Interviewer: The target is gamma-aminobutyric acid receptor-associated protein: MKFVYKEEHPIEKRCSEGKKIRKKYPDRVPVIVEKAPKARIGDLDKKKYLVPSDLTVGQFYFLLRKRIHLRAEDALFFFVNNVIPPTSATMGQLYQEHHEEDFFLYIAYSDGSVYGL

The starting nanobody, numbered sequentially along its chain, is: EVQLVESGGGLVQPGGSLRLSCAASGFTFSDDDAIGWVRRAPGKGEELVAYLFIEVNFTDYADSVKGRFTISADISKNTAYLQMNSLRVEDTAVYYCAKDKGFLSLEFDHWGQGTLVTVSS

This is the structural model for those sequences.
Amino acid sequence: MKFVYKEEHPIEKRCSEGKKIRKKYPDRVPVIVEKAPKARIGDLDKKKYLVPSDLTVGQFYFLLRKRIHLRAEDALFFFVNNVIPPTSATMGQLYQEHHEEDFFLYIAYSDGSVYGL
Amino acid sequence: EVQLVESGGGLVQPGGSLRLSCAASGFTFSDDDAIGWVRRAPGKGEELVAYLFIEVNFTDYADSVKGRFTISADISKNTAYLQMNSLRVEDTAVYYCAKDKGFLSLEFDHWGQGTLVTVSS
Repeated sequence: MKFVYKEEHPIEKRCSEGKKIRKKYPDRVPVIVEKAPKARIGDLDKKKYLVPSDLTVGQFYFLLRKRIHLRAEDALFFFVNNVIPPTSATMGQLYQEHHEEDFFLYIAYSDGSVYGL
Repeated sequence: EVQLVESGGGLVQPGGSLRLSCAASGFTFSDDDAIGWVRRAPGKGEELVAYLFIEVNFTDYADSVKGRFTISADISKNTAYLQMNSLRVEDTAVYYCAKDKGFLSLEFDHWGQGTLVTVSS
């Protein structure tokens, strides 16, 4: 998946920042959230989040819906490594399984159930 | 003017309890807000001891205070609270209330001036 955050921030700086966050906030996980390509959905005002490890994917999903100003009938899907994560997982579990070499977890969001479409 | 004012600090014996309050003025807490309690002890850095995201009633605590401290908010009174039970000498610190300016960022945009808690025999 393509993330603007990676294009704007060199790998060395991302690794340094990710390591620093994990050391300073061991009960939180650093997450990058971006809109998927071709998605017809509102934007978030920032990309980087420090998410409590015990927060569920479902709780994070609910909070993002409010930030994007979605109505109850509007569709929202998350993608991690091109798959939709289970809502019952914690963000800490998702981070442990899917964080990248720079110590960030990358999540794309879309109004469609298939990434990039 | 946006302000957070802490109160309820003081001297207490080990094993005792205190309830800290954080009153907001110049703005109103909403269910979109997150509130943190941060403490600073002499010779130590800042420690986020409690965090509340009001909308989903999500609470998070430092391991050092889990089971002893409880964060809460009363939006109708525009006030946040930290109930501190079973206090220990190592809980001695200045306690600050802070409002997270946004959604899970830990970028606190409003801070109080702090209230001193001293736990001593």

Designer: All structures and outcomes here are model predictions, not experimental results.

Interviewer: What does the first step, E55Q in the binder's CDR2, do?

Designer: The modelled interaction is about unchanged. Gln55 lies against the target's Phe62, Leu63 and Lys66 as glutamate does, but loses the salt bridge to Lys66. The charge seems dispensable in this setting, and the starting design remains the template, the best so far.

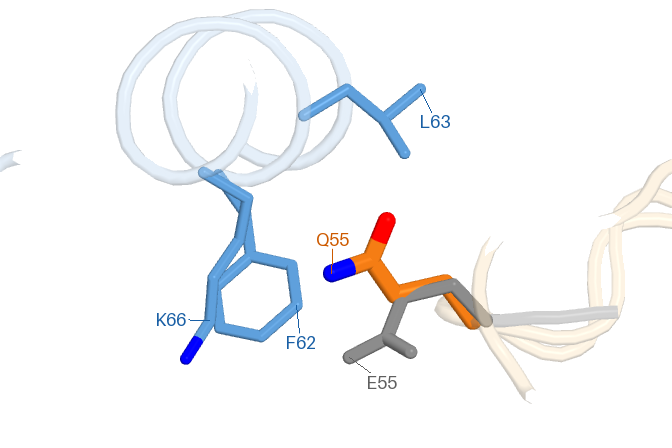
E55Q, with the old side chain gray, the new one orange, and target Phe62, Leu63 and Lys66 blue. Dashes in these pictures mark polar contacts in a single prediction; the description keeps to bonds found in a majority of the models.

Interviewer: And F103K, in CDR3?

Designer: The calculation disfavors it. Phe103 sits among the target's Tyr49, Phe60, Leu63, Leu64 and Arg67, while the lysine variant cannot be placed reliably. A positive charge probably suits neither the hydrophobic surface nor the nearby arginine.

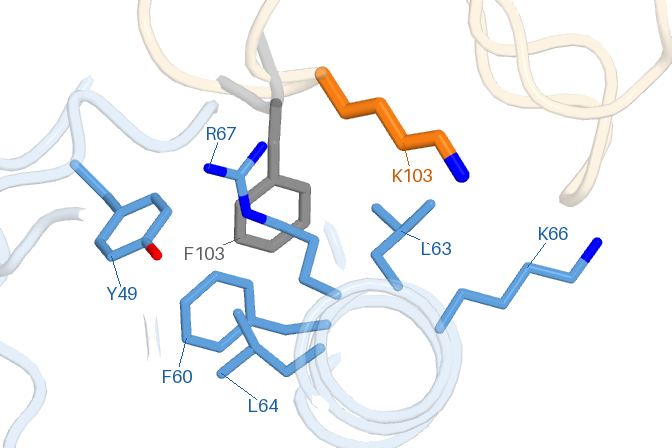
F103K with target Tyr49, Phe60, Leu63, Leu64 and Arg67.

Interviewer: What about L106G, in the same loop?

Designer: The modelled interaction gets stronger, and this becomes the template. Leu106 rests on the target's Tyr25, Arg28 and Leu50, whereas glycine only grazes Tyr25 and Leu50. Elsewhere, binder Asp31 and Asp32 gain salt bridges to target Lys66 and Arg67, and binder Val56 meets target Gln59. Binder Phe103 and Leu104 lose touch with target Phe60 and Val51, respectively. Removing the side chain may let the loops settle differently.

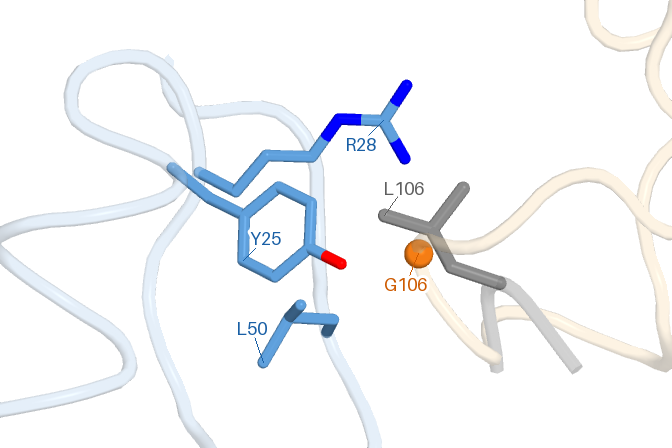
L106G with target Tyr25, Arg28 and Leu50.

Interviewer: How does the neighboring mutation E107I fare?

Designer: It is strongly disfavored by the calculation. Glu107 only brushes the target's Tyr25, yet the variant has no dependable binding arrangement. That faint contact doesn't explain so large an effect.

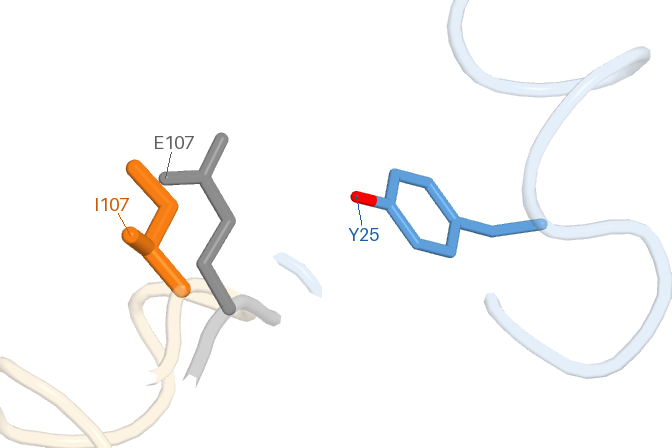
E107I with target Tyr25.

Interviewer: Back in CDR2, what does F58I do?

Designer: It weakens the modelled interaction. Phe58 covers the target's Pro52, Asp54 and Leu55; isoleucine keeps Leu55 but trades the others for Gln59 and Leu63. Binder Glu55 also comes away from target Phe62 and Leu63, and binder Val56 from target Gln59. A branched side chain may seat this loop less well than a flat ring.

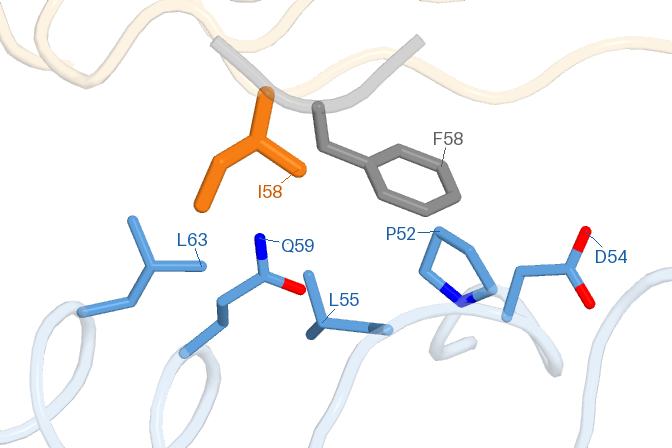
F58I with target Pro52, Asp54, Leu55, Gln59 and Leu63.

Interviewer: What happens with E107W?

Designer: The calculation disfavors this step. Glutamate's light touch on target Tyr25 goes, and tryptophan, despite its size, finds no lasting contact. The contacts leave the cause unclear.

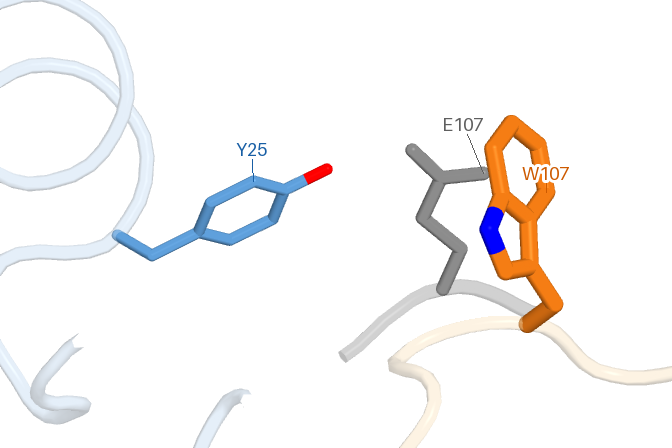
E107W with target Tyr25.

Interviewer: And F58H?

Designer: The modelled interaction gets much weaker. No trustworthy placement replaces phenylalanine's fit against target Pro52, Asp54 and Leu55. Histidine is aromatic but smaller and more polar, so a ring alone appears insufficient.

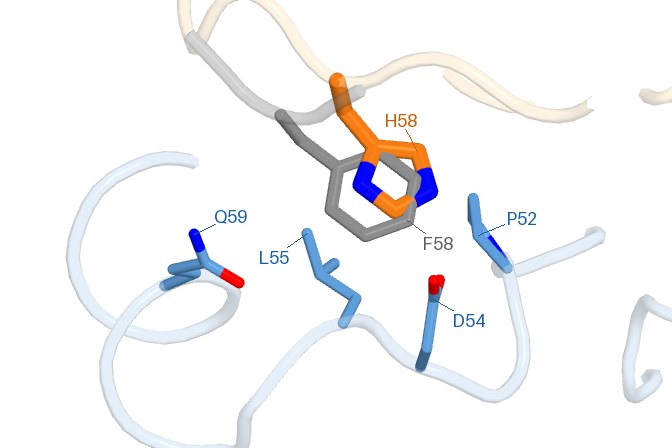
F58H with target Pro52, Asp54 and Leu55.

Interviewer: How about L104Y, in CDR3?

Designer: The calculation disfavors it heavily. Leu104 nestles against the target's Tyr49 and Phe60, and its backbone hydrogen-bonds to that of Leu50, on a target strand. With tyrosine, the binding geometry is uncertain. Its longer, hydroxyl-tipped side chain may not fit while the backbones stay paired.

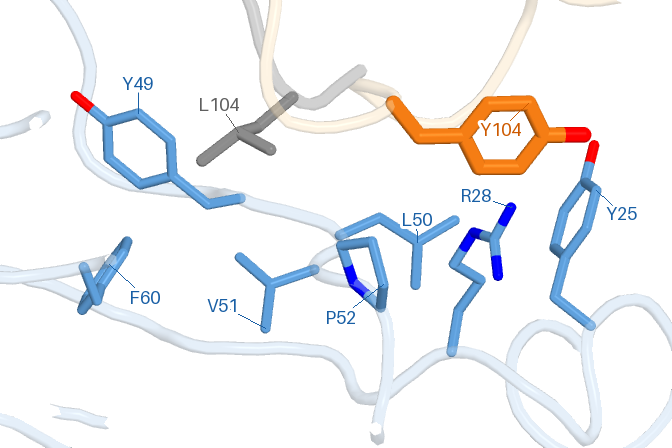
L104Y with target Tyr49, Leu50, Val51 and Phe60.

Interviewer: What comes of F58S?

Designer: A weaker modelled interaction, so the template still carries only L106G. The variant cannot be positioned with confidence, and serine is probably too small and polar to cover target Pro52, Asp54 and Leu55 as phenylalanine does.

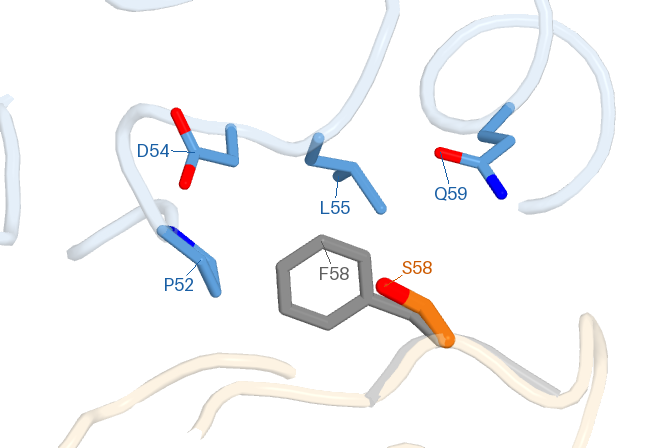
F58S laid onto the template's pose, with target Pro52, Asp54 and Leu55.

Interviewer: What does F53I do in CDR2?

Designer: The modelled interaction gets much stronger, and the mutation joins the template. Both side chains contact Leu63 on the target's helix, and the one addition is binder Tyr51 reaching target Pro52. Isoleucine may allow a closer fit, though the contacts hardly account for the size of the gain.

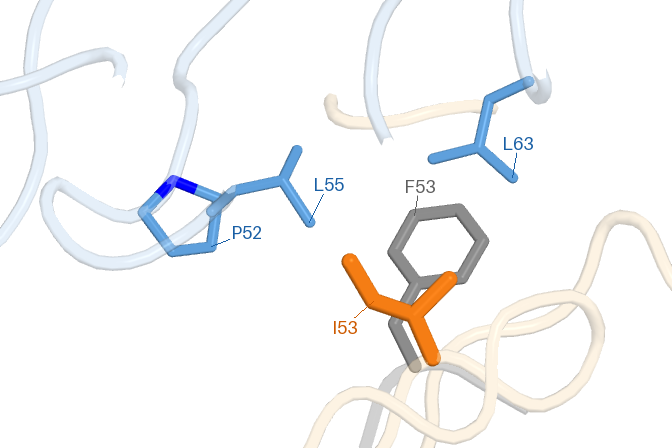
F53I with target Pro52, Leu55 and Leu63.

Interviewer: And Y51T, close by?

Designer: It is favored by the calculation and carried forward. Tyr51 leans on the target's Arg28 and Pro52, whereas threonine hydrogen-bonds to Arg28. Binder Val56 also gains a backbone hydrogen bond to target Gln59. A compact polar partner seems to suit this arginine better than a bulky ring.

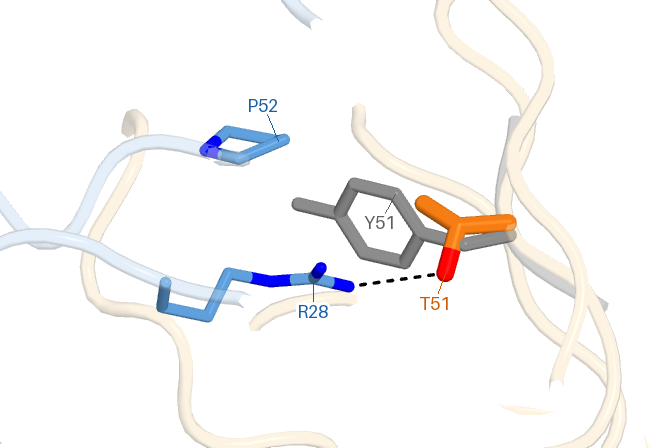
Y51T with target Arg28 and Pro52.

Interviewer: How does E107I fare on this template?

Designer: The calculation is roughly indifferent, so the template stays. Isoleucine gives up the faint contact with target Tyr25, and binder Asp60 loses its salt bridge to target Arg28. The same mutation is very costly on the earlier template, so its effect appears to depend on the surrounding sequence.

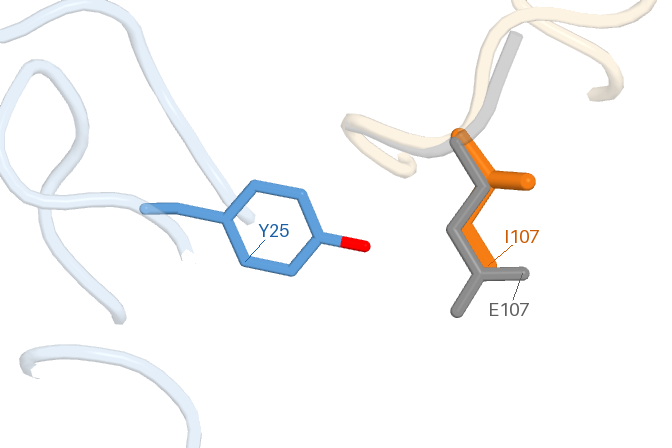
E107I with target Tyr25.

Interviewer: What about F58L?

Designer: It makes the modelled interaction far weaker. Leucine keeps target Pro52 and Leu55 but loses Asp54, and the binder shifts. Its Leu48 and Ile53 now reach target Tyr25 and Pro52, while its Asp63 comes near the like-charged target Asp27. Backbone hydrogen bonds from binder Val56 and Phe103 to target Gln59 and Lys46 disappear, as does binder Leu104's contact with target Tyr49. Phenylalanine's shape may help orient the whole interface.

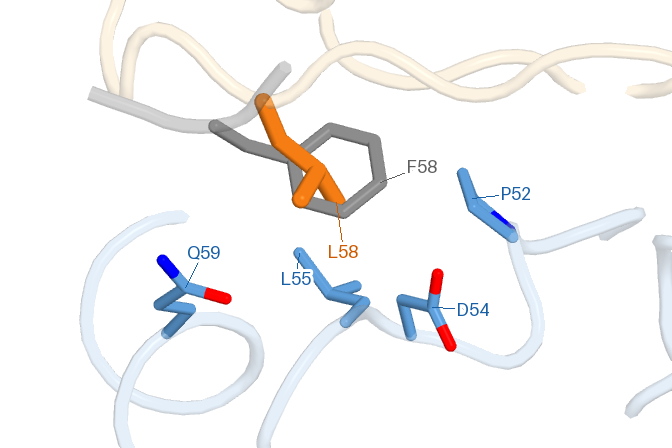
F58L with target Pro52, Asp54, Leu55 and Gln59.

Interviewer: In CDR3, what does F103I give?

Designer: A variant the calculation disfavors. Isoleucine retains the backbone hydrogen bond to target Lys46 and contacts with Leu63 and Arg67, but misses Tyr49 and Leu64. Binder Leu104 picks up target Val51, while binder Glu55 loses target Phe62. Spanning this patch from strand to helix probably takes the larger ring.

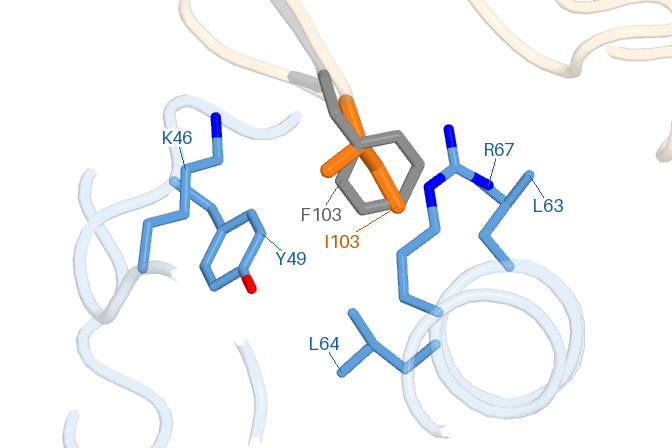
F103I with target Lys46, Tyr49, Leu63, Leu64 and Arg67.

Interviewer: And E55Q on the current template?

Designer: Here the modelled interaction gets weaker. Glutamine still touches target Leu63 and Lys66, but loses both the salt bridge and the Phe62 contact. In the first step it keeps Phe62, which may explain the difference.

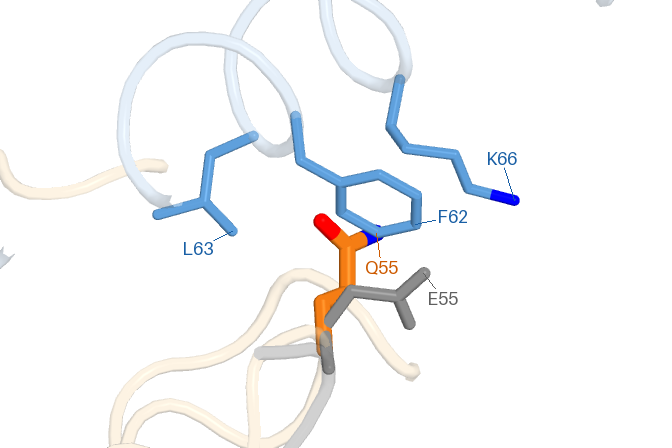
E55Q with target Phe62, Leu63 and Lys66.

Interviewer: What happens with L104V?

Designer: It is sharply disfavored by the calculation. Valine contacts the target's Leu50 and Val51 instead of Tyr49 and Phe60, and the backbone pairing with Leu50 is gone. Binder Phe103 also loses its hydrogen bond to target Lys46. Leucine's reach seems to hold this stretch in register with the target strand.

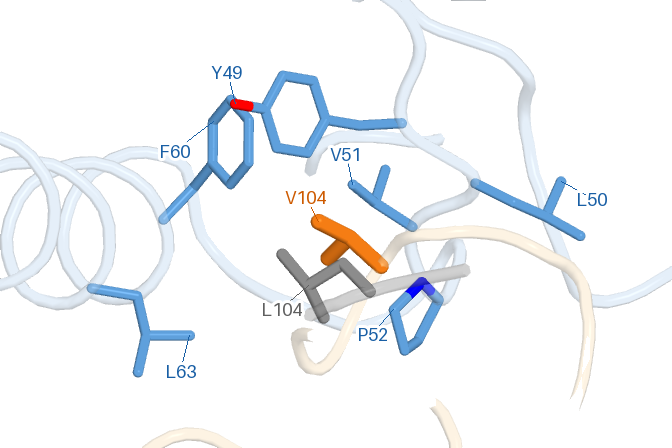
L104V with target Tyr49, Leu50, Val51 and Phe60.

Interviewer: How about E55R?

Designer: The modelled interaction holds about level, and the template keeps glutamate. Arginine preserves the contacts with target Phe62, Leu63 and Lys66, but puts a positive charge beside Lys66 in place of the salt bridge. Binder Asp32 gains contact with that lysine too. Together with both E55Q steps, this suggests that packing matters more here than charge.

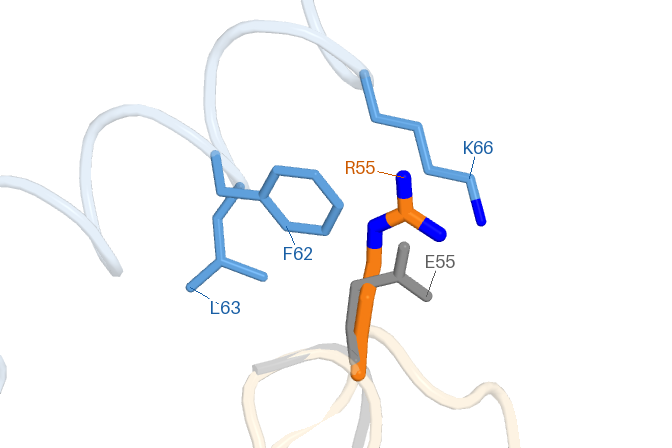
E55R with target Phe62, Leu63 and Lys66.

Interviewer: Which design ranks best overall?

Designer: The one carrying L106G, F53I and Y51T, which is strongly favored over the start and has a confidently predicted interface. Its sequence is: EVQLVESGGGLVQPGGSLRLSCAASGFTFSDDDAIGWVRRAPGKGEELVATLIIEVNFTDYADSVKGRFTISADISKNTAYLQMNSLRVEDTAVYYCAKDKGFLSGEFDHWGQGTLVTVSS

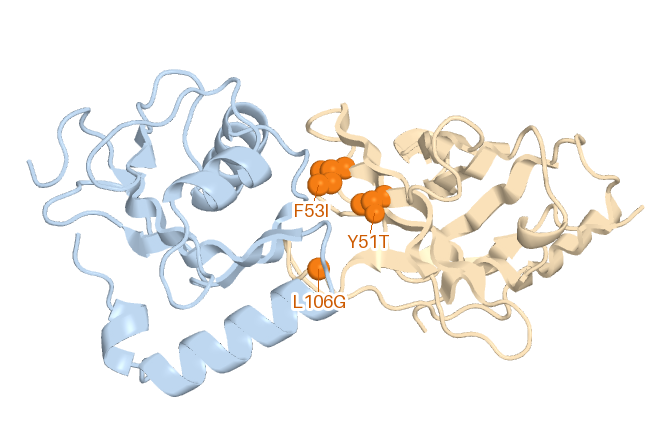
The final complex, with the target pale blue, the binder pale orange, and side chains that differ from the start as orange spheres.

Interviewer: What does this target want from a binder?

Designer: The predictions favor hydrophobic side chains of particular shapes. Binder Phe58 covers target Pro52, Asp54 and Leu55; binder Phe103 spans target Tyr49 and the helix around Leu63; and binder Leu104 fits against target Tyr49 and Phe60 while pairing with the strand's backbone. Every replacement tried at these positions is disfavored, even hydrophobic ones.

Around them, the predictions favor less bulk in the binder: isoleucine at 53, glycine at 106, and a hydrogen-bonding threonine at 51. Binder Val56 and a long side chain at 55 lie along the helix, while binder Asp31, Asp32 and Asp60 pair with target Lys66, Arg67 and Arg28, though no step tests those aspartates or Val56 directly. The calculation argues against a positive charge at 103, polar residues at 58, and resizing Leu104, and it sees no benefit in a bulky hydrophobic residue at 107.